# An antibody Fv modelled against a prophage protein

## The starting design

The target is a prophage protein, possibly a single domain of it, and the binder is an antibody Fv. Every structure and effect on binding described here is predicted by computation rather than measured.

Target sequence: MSKSNLIAFRLPVELQALFNEAVSASGGDKSSWIISAIKEKLNRPESNPDVRMLSLVERLESAAASLIAGKADIPPHAYNEPAIIAVVNQVLSEGIDNGRIIAERINEAGYQTKAGKAWDKDIYSAWKRHKDIAGNLIS

Starting design: VH: EVQLVESGGGVVQPGRSLRLSCAASEFTFSSYIMHWVRQAPGKGLEWVALIYYNGNFIYYADSVKGRFTISRDNSKNTLYLQMNSLRAEDTAVYYCARQDEDSSSSYDGLDVWGQGTTVTVSS VL: EIVMTQSPAFMSATPGDKVNISCKASQDLLDDVNWYQQKPGEAAIFIIQETKKLLPGISPRFSGSGYGTDFTLTINNIESEDAAYYFCLQRITAASTFGGGTKVEIK

A model of the two together, with the target as the first chain:
């Protein structure tokens, strides 16, 4: 019996996190995931397998590029008070107590205000006063 | 007009304790982060501590951490500084200060200061 | 700790002079430096916020500039009432840091 053919390629950096996540979600290893994807492409003879694989690769590359390039292409999250409090408490635990920096950290995490707007230092200042007085901001 | 008045300063021996008070008037004390700042004779300003609205977040200068305790009583509009294990280098005028929360300038400047109370630590 | 280095430590000026006070930070502060004036025997007063924004009631003879690590307080047409210590302050970190101060005397 001949040994199986070894195929090697360089995975673009933008795809590494998405690929690792997909492998983990499948419950298999990297080789199993790739072999399954090859089998899936081969089992669709009516479809152009090269066009389908290129489209998948392009979607994965676009998603990876969006994650690497920042949050501009990622949809904002709705207001989520526990998550926003966690962001604020993390920044405070780093020794940072600056409203401009904290507001930007909340924006970078993708959370919006209740009004569906980006955070700024004015919004943060009013919000933190209300939350700390109510006992929801941790020490 | 907005006022902060410190009290409780005095002359004490090294290793002793002293408690400072800062009485606030003419503003909603519970809505402001409060600070202590000190100034040794002939020296510059040194930030000492801050405390959030309900005391949930407190931060100290390394020079006083473990010896000083900042606290507040919002029902009495009063800020406190408990100073334990006092050293000669703690000799200073102690100011309380209010952190500005004006939305139009959205920052953390110390906009209102008291007149100060003098603490002298000497044998 | 963010170190704030002021220079000069002392200066003398003649009424009408333009005076510059330097404040250099050990870390990037963006434009978030505050300036305080302290006359002898008095509490400090807040004069400039966020590098260049004058507080209400502060003479327009005062101005500020800078970004990153290098900041300047400027007093134009200096008057005898401007004789004081001047301090810069950073508030990026909860552990705030003042500069060492600059004493300005008027001849």
């Amino acid at each position: 019996m001949s040994k199986s053919n070894l195929i090697a390629f360089r995975l673009p950096v933008e795809l590494q996190a998405l690929f690792n996540e997909a492998v983990s979600a499948s419950g298999g290893d990297k080789s199993s995931w790739i072999i399954s994807a090859i089998k899936e492409k081969l089992n669709r003879p009516e479809s152009n397998p090269d066009v389908r694989m290129l489209s998948l690769v392009e979607r994965l590359e676009s998603a990876a590029a969006s994650l690497i390039a920042g949050k501009a292409d990622i949809p904002p999250h709705a207001y989520n008070e526990p998550a926003i409090i966690a962001v604020v408490n993390q920044v405070l635990s780093e020794g940072i107590d600056n409203g401009r920096i904290i507001a930007e950290r909340i924006n970078e995490a993708g959370y919006q205000t209740k009004a569906g707007k980006a955070w700024d230092k004015d919004i943060y200042s009013a919000w933190k006063r209300h939350k700390d007085i109510a006992g929801n901001l941790i020490s | 007009e907005v006022q902060l008045v410190e009290s409780g300063g005095g002359v004490v021996q090294p290793g002793r304790s002293l408690r400072l008070s800062c009485a606030a008037s003419e503003f909603t004390f519970s809505s402001y982060i409060m600070h202590w700042v000190r100034q040794a004779p002939g020296k510059g300003l040194e930030w000492v501590a801050l405390i959030y609205y309900n005391g949930n977040f407190i931060y100290y200068a390394d020079s006083v951490k473990g010896r000083f305790t900042i606290s507040r009583d919002n029902s009495k509009n009063t800020l406190y500084l408990q100073m334990n294990s006092l050293r000669a280098e703690d000799t200073a005028v102690y100011y309380c200060a209010r952190q500005d929360e004006d939305s139009s300038s959205s920052y953390d400047g110390l906009d209102v200061w008291g007149q100060g109370t003098t603490v002298t630590v000497s044998s | 700790e963010i170190v704030m280095t002021q220079s000069p430590a002392f200066m003398s000026a003649t009424p009408g002079d333009k005076v510059n006070i330097s404040c250099k930070a050990s870390q990037d502060l963006l434009d978030d430096v505050n300036w305080y004036q302290q006359k002898p025997g008095e509490a400090a007063i807040f004069i400039i916020q966020e590098t260049k924004k004058l507080l209400p009631g502060i003479s327009p003879r005062f101005s500020g500039s800078g970004y990153g690590t290098d900041f300047t307080l400027t007093i134009n047409n200096i008057e005898s009432e401007d004789a004081a210590y001047y301090f810069c302050l950073q508030r990026i970190t909860a552990a705030s840091t003042f500069g060492g101060g600059t004493k300005v005397e008027i001849k």

Binder residues carry the prefix H: (heavy) or L: (light), and target residues have none. Numbering is sequential along each chain.

The Fv sits on the target's C-terminal region. CDR-H2 contacts L92, D97 and the stretch from K128 to I133, while H:E101 in CDR-H3 forms salt bridges with the helical residues K128 and R129. CDR-L3 makes backbone hydrogen bonds to the loop at G95 and D97. Elsewhere in the light chain, L:D31 pairs with R100, L:D32 with N98 and L:E50 with K121. Each step is made on, and compared with, the incumbent, the best design so far.

## The heavy-chain rim and the I101 patch

Step 1 makes the changes H:S31N and H:N54H. The backbone of H:S31 hydrogen-bonds to R129, and H:N54 bonds to D132 and I133. The pair is classed as neutral for predicted affinity, and the incumbent stays. H:N31 has no stable contact and H:H54 only grazes A134 and G135, so the original bonds appear dispensable.

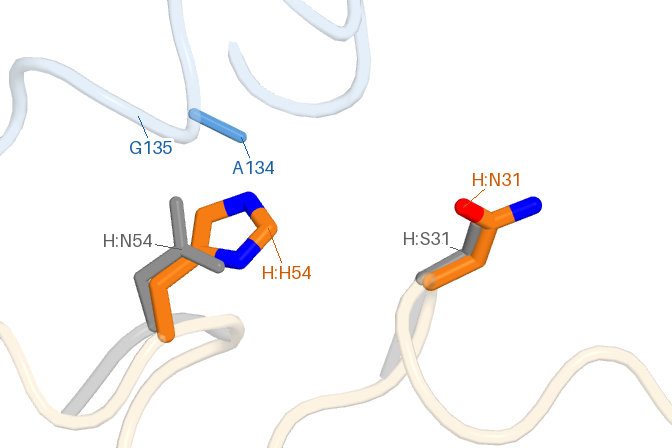
H:N54H and H:S31N near A134 and G135, with the old binder laid onto the new pose, old side chains in gray, new ones in orange and target residues in blue. These views use one predicted model apiece and draw its polar contacts as dashes; the text goes by what most predictions agree on, which may be fewer bonds.

Step 2 combines H:Y53E and L:I92E. H:Y53 packs against K128, R129 and D132, while L:I92 rests on I101 and shares a backbone hydrogen bond with D97. The variant is predicted to underperform the incumbent by a wide margin and is dropped. It has no reliable pose. Replacing large packing side chains with carboxylates plausibly costs nonpolar contact, though either change could be responsible.

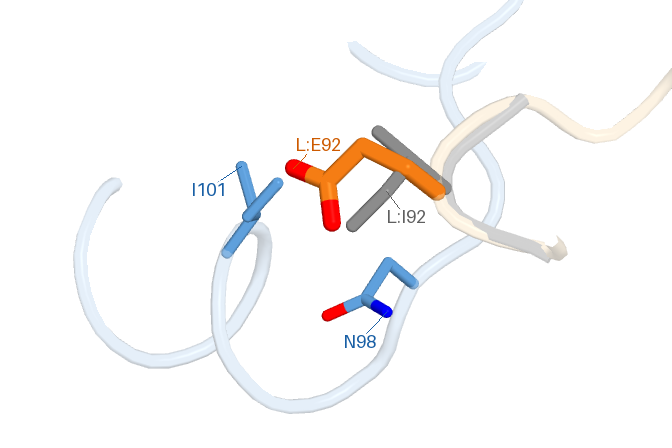
L:I92E near N98 and I101, with the variant laid onto the earlier pose.

Step 3 pairs H:S103Y, at a serine with no stable contact, with L:I92R, at the isoleucine on I101. For this variant, predicted affinity declines sharply, and it is discarded. Again the binder cannot be placed with confidence. Both charges have now fared badly at L:92, suggesting that I101 prefers a nonpolar neighbor, although neither was tested alone.

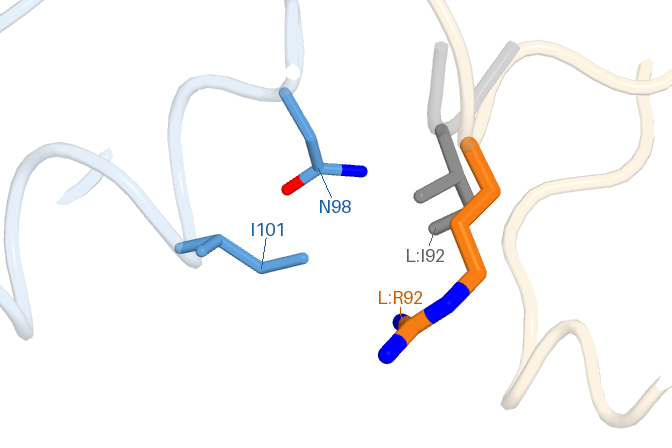
L:I92R near N98 and I101.

For step 4, consider H:D102T and L:L30F. H:D102 has no lasting contact, and L:L30 only brushes R100. The pair improves predicted binding and becomes the incumbent. The backbone of H:T102 bonds to R129, and L:F30 packs on R100 and I101. H:Y53 and H:N56 gain contacts with A134, while the H:S31–R129, H:Y53–K128 and H:E101–S125 contacts lapse. The ring may cover more surface than leucine does, but the credit cannot be divided between the changes.

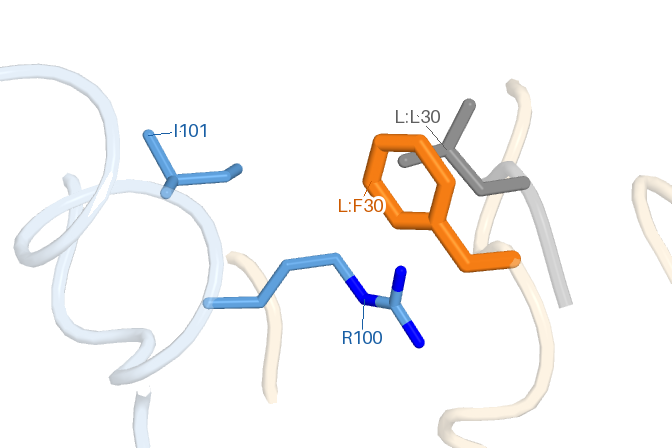
L:L30F beside R100 and I101.

## CDR-H2 and CDR-L3 around D97

Step 5 introduces H:N54H and L:A94L. H:N54 now only skims G135, and L:A94 makes a backbone hydrogen bond with G95. When these enter the incumbent, predicted binding declines steeply, so neither is kept. No dependable pose emerges. The histidine was tolerated in step 1, which casts suspicion on the leucine, but the background differs and no contacts are available to explain the loss.

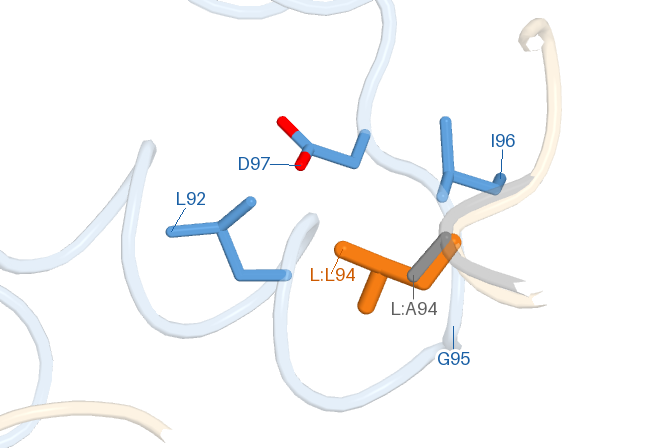
L:A94L near L92, G95, I96 and D97, with the variant laid onto the earlier pose.

Step 6 tests H:Y52W with L:R91E. H:Y52 hydrogen-bonds to D97 and packs on it and L137, and L:R91 forms a salt bridge with D97. The pair is classed as reducing predicted affinity and is rejected. H:W52 packs on L92 and K128, while L:E91 hardly reaches D97 and N98. D97 thus loses both side-chain partners and gains an acidic neighbor, a likely cause of the decline.

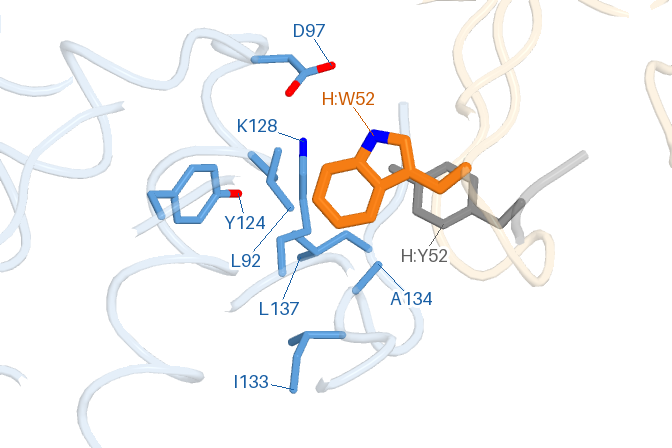
H:Y52W among L92, D97, Y124, K128 and L137.

Step 7 makes H:Y52K and L:T93H. The tyrosine contacts D97 and L137, and the threonine lightly touches G95, I96 and D97. The variant falls far behind the incumbent in predicted binding and is set aside. Its pose is unresolved. Lysine could in principle pair with D97, but it lacks a ring for packing and may be repelled by K128. The histidine's share is unknown.

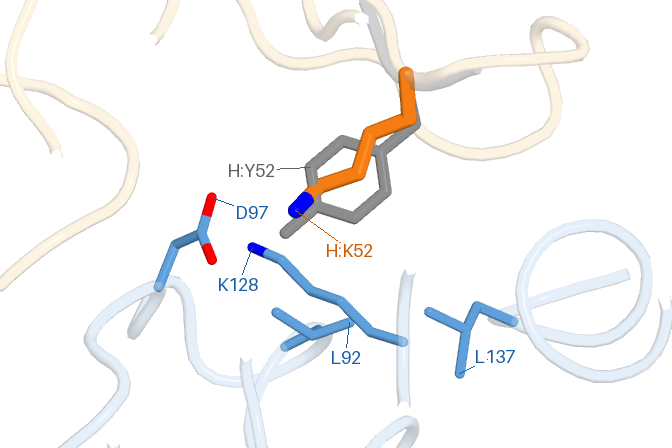
H:Y52K near L92, D97, K128 and L137, with the variant laid onto the earlier pose.

Step 8 combines H:Y53P and H:S106L, whose original residues pack on A134 and K121, respectively. For this variant, computed affinity declines, and the incumbent stands. H:P53 makes only marginal contact with D132, as does H:L106 with R129. H:Y52 also loses L137, and H:N56 its bond to A134. Proline may disturb CDR-H2 in addition to removing the aromatic ring.

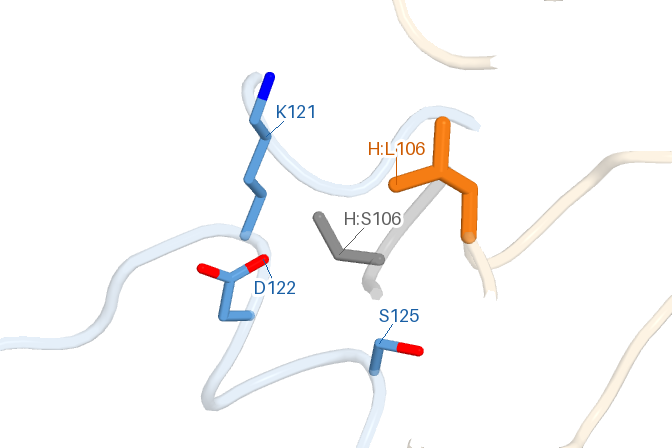
H:S106L near K121, D122 and S125.

For step 9, consider H:Y52W with L:S96R. H:Y52 still contacts D97 and L137, whereas L:S96 has no stable contact. The pair raises predicted affinity and is carried forward. H:W52 packs on L92, K128 and L137, and L:R96 forms a salt bridge with D97. Comparison with step 6 suggests that tryptophan's broader packing pays off provided D97 has a basic partner.

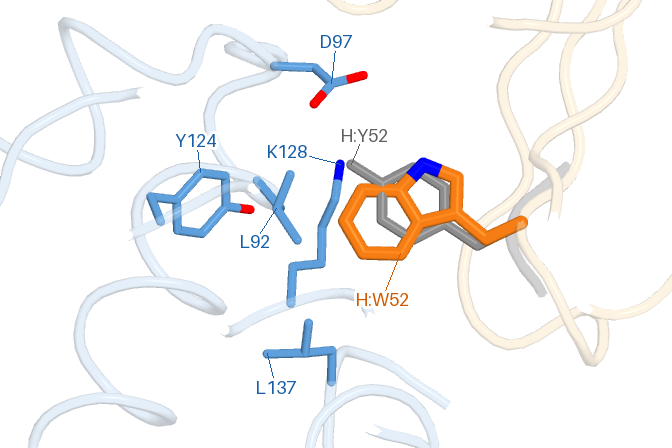
H:Y52W among L92, D97, Y124, K128 and L137.

## The A134 edge and the N98 loop

Step 10 introduces H:N56Y and L:D32N. H:N56 hydrogen-bonds to the backbone of A134 and L137, and L:D32 to N98. With these in the incumbent, modelled binding declines greatly, and both are dropped. H:Y56 packs on A134 and L137 without the hydrogen bonds. L:N32 retains its bond to N98, but L:F30 loses I101. The lost backbone bonds may matter, as may the removal of negative charge near R100.

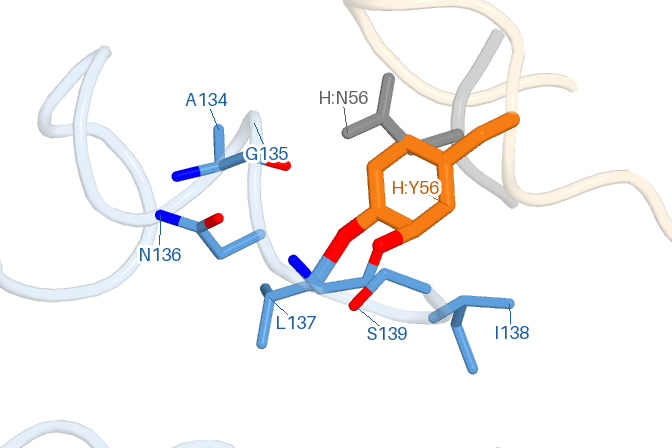
H:N56Y along the stretch from A134 to S139.

Step 11 pairs H:N56D, at the same backbone-binding asparagine, with L:I92L, at the isoleucine contacting I101 and D97. The pair is classed as lowering predicted affinity and is not retained. H:D56 bonds to the G135 backbone instead and packs on I138. L:L92 keeps I101 but loses the backbone bond to D97, and L:D32 replaces L:D31 as the partner of R100. Like tyrosine, aspartate lacks asparagine's hydrogen-donating amide, which may be what suits this edge.

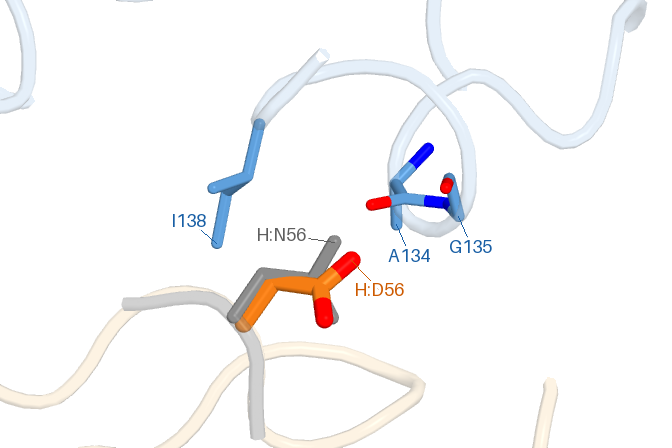
H:N56D near A134, G135 and I138, with the old binder laid onto the new pose.

## The basic residues and the L92 surface

Step 12 makes H:S103K and L:F30Y. The serine grazes R129, and the phenylalanine packs on R100 and I101. The variant roughly matches the incumbent in predicted binding and does not replace it. H:K103 lies against D122, H:D108 gains a salt bridge with K121, and L:Y30 preserves the ring's packing. The added hydroxyl and charge seem to offer no net benefit.

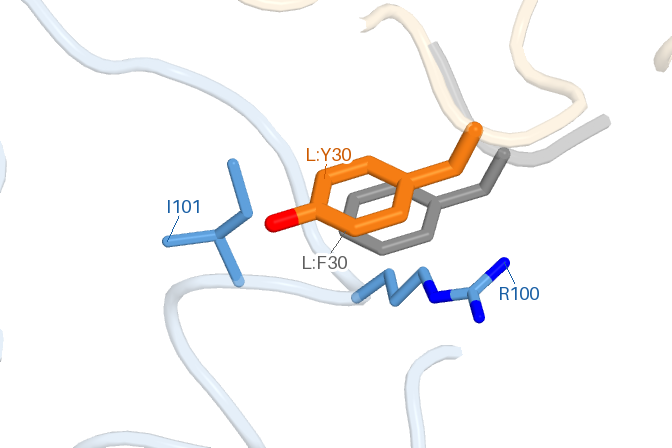
L:F30Y beside R100 and I101.

Step 13 combines H:Q99Y and L:R91E. H:Q99 has no stable contact, while L:R91 bonds to N98 through its backbone and holds its positive charge near K121. For this variant, predicted affinity improves, making it the incumbent. H:Y99 still makes no lasting contact, and L:E91 keeps the N98 bond. Salt bridges form from H:D108 to K121 and from H:E101 to R129, although the L:F30–I101 packing and L:I92–D97 bond are lost. Relieving repulsion with K121 probably helps now that L:R96 serves D97, a partner missing in step 6. The tyrosine could also contribute indirectly.

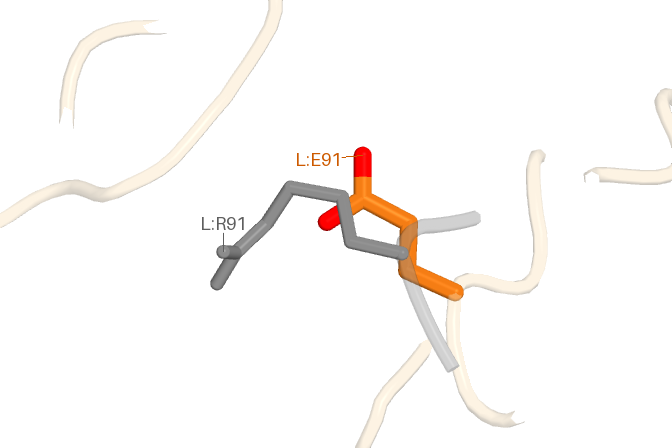
L:R91E, with no target residue close enough to be drawn.

For step 14, consider L:F30L and L:A94I. L:F30 packs on R100, and L:A94 bonds to the G95 backbone and packs on D97. The pair leaves predicted binding about the same and is not adopted. L:L30 has no stable contact, whereas L:I94 keeps the G95 bond and packs on L92, G95, I96 and D97. A gain may offset a loss. Either way, L:94 accommodates a larger residue here, so size alone does not explain step 5.

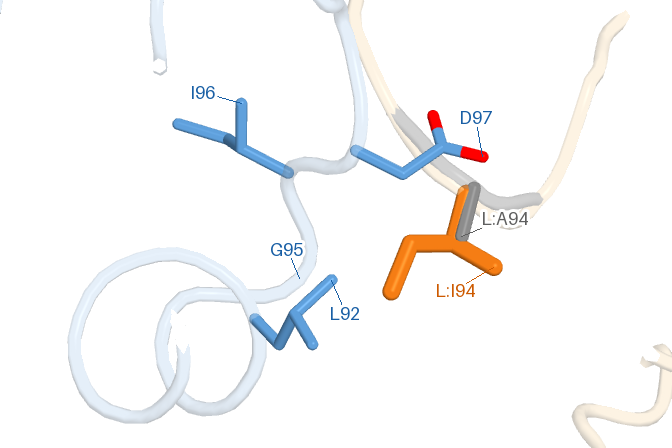
L:A94I among L92, G95, I96 and D97, with the old binder laid onto the new pose.

Step 15 introduces H:E101H and L:D32Y. H:E101 forms salt bridges with K128 and R129, and L:D32 hydrogen-bonds to N98. When both enter the incumbent, predicted binding declines markedly, and they are rejected. H:H101 keeps a backbone bond to S125 and packing on R129, but the salt bridges disappear. L:Y32 packs on N98, R100 and I101 and bonds to R100. These contacts apparently cannot compensate for removing acids that face a basic surface.

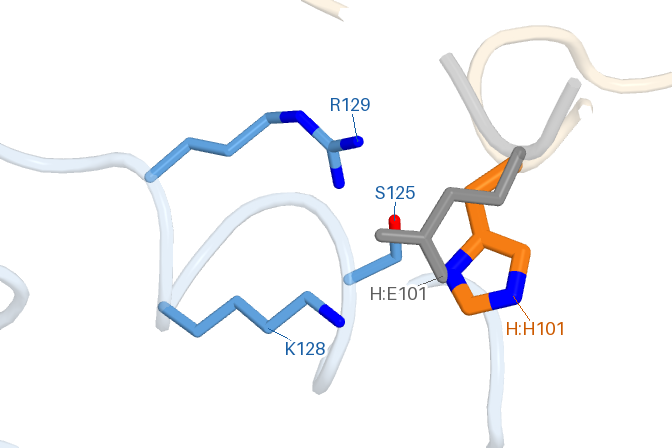
H:E101H near S125, K128 and R129.

Step 16 tests H:F57T with H:Y59H. H:F57 packs on L92, D97 and I138, and H:Y59 on G95. The pair is classed as neutral for predicted affinity, and the incumbent remains. The pose shifts, leaving H:T57 in slight contact with L92, while H:H59 and H:W52 hydrogen-bond to D97. These bonds may balance the lost packing and the lost H:N56–A134 and H:E101–R129 pairings.

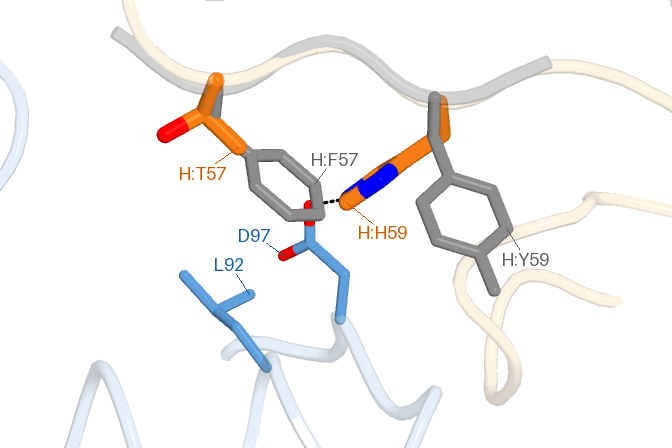
H:F57T and H:Y59H near L92 and D97, with the old binder laid onto the new pose.

## The resulting interface

The best design comes from step 13 and carries H:Y52W, H:Q99Y, H:D102T, L:L30F, L:R91E and L:S96R. It is predicted to bind far better than the starting design, with a confidently modelled interface.

Final design: VH: EVQLVESGGGVVQPGRSLRLSCAASEFTFSSYIMHWVRQAPGKGLEWVALIWYNGNFIYYADSVKGRFTISRDNSKNTLYLQMNSLRAEDTAVYYCARYDETSSSSYDGLDVWGQGTTVTVSS VL: EIVMTQSPAFMSATPGDKVNISCKASQDLFDDVNWYQQKPGEAAIFIIQETKKLLPGISPRFSGSGYGTDFTLTINNIESEDAAYYFCLQEITAARTFGGGTKVEIK

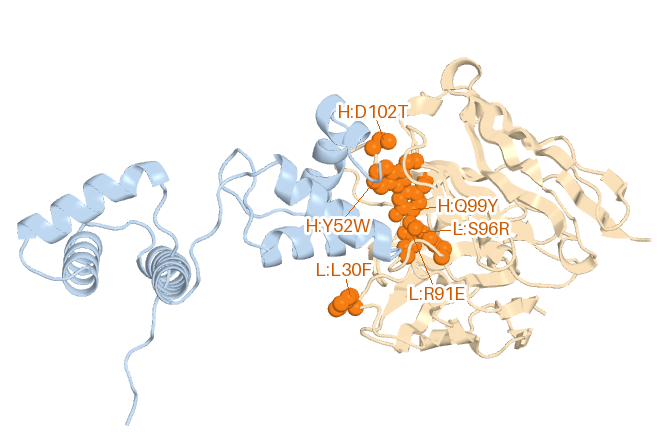
The whole final complex, with the target in pale blue, the binder in pale orange and side chains that differ from the start as orange spheres.

Because the changes came in pairs, individual preferences remain inferences. The predictions favor acids facing the target's basic residues: H:E101 for K128 and R129, H:D108 and L:E50 for K121, and L:D31 for R100, with L:D32 bonding to N98. D97 favors a basic partner, here L:R96, and with that in place L:91 can be acidic.

For packing, they favor aromatics at H:52 and H:53 over L92, K128, R129 and L137, and isoleucine at L:92 against I101. Asparagine at H:56 suits the A134 backbone, and the L:94 backbone pairs with G95. There is more latitude at L:30, H:57 and H:59.

The predictions argue against charge at L:92, replacing the rings at H:52 or H:53, giving up the H:56 amide, stripping the acids from H:101 and L:32, and leaving D97 without a side-chain partner.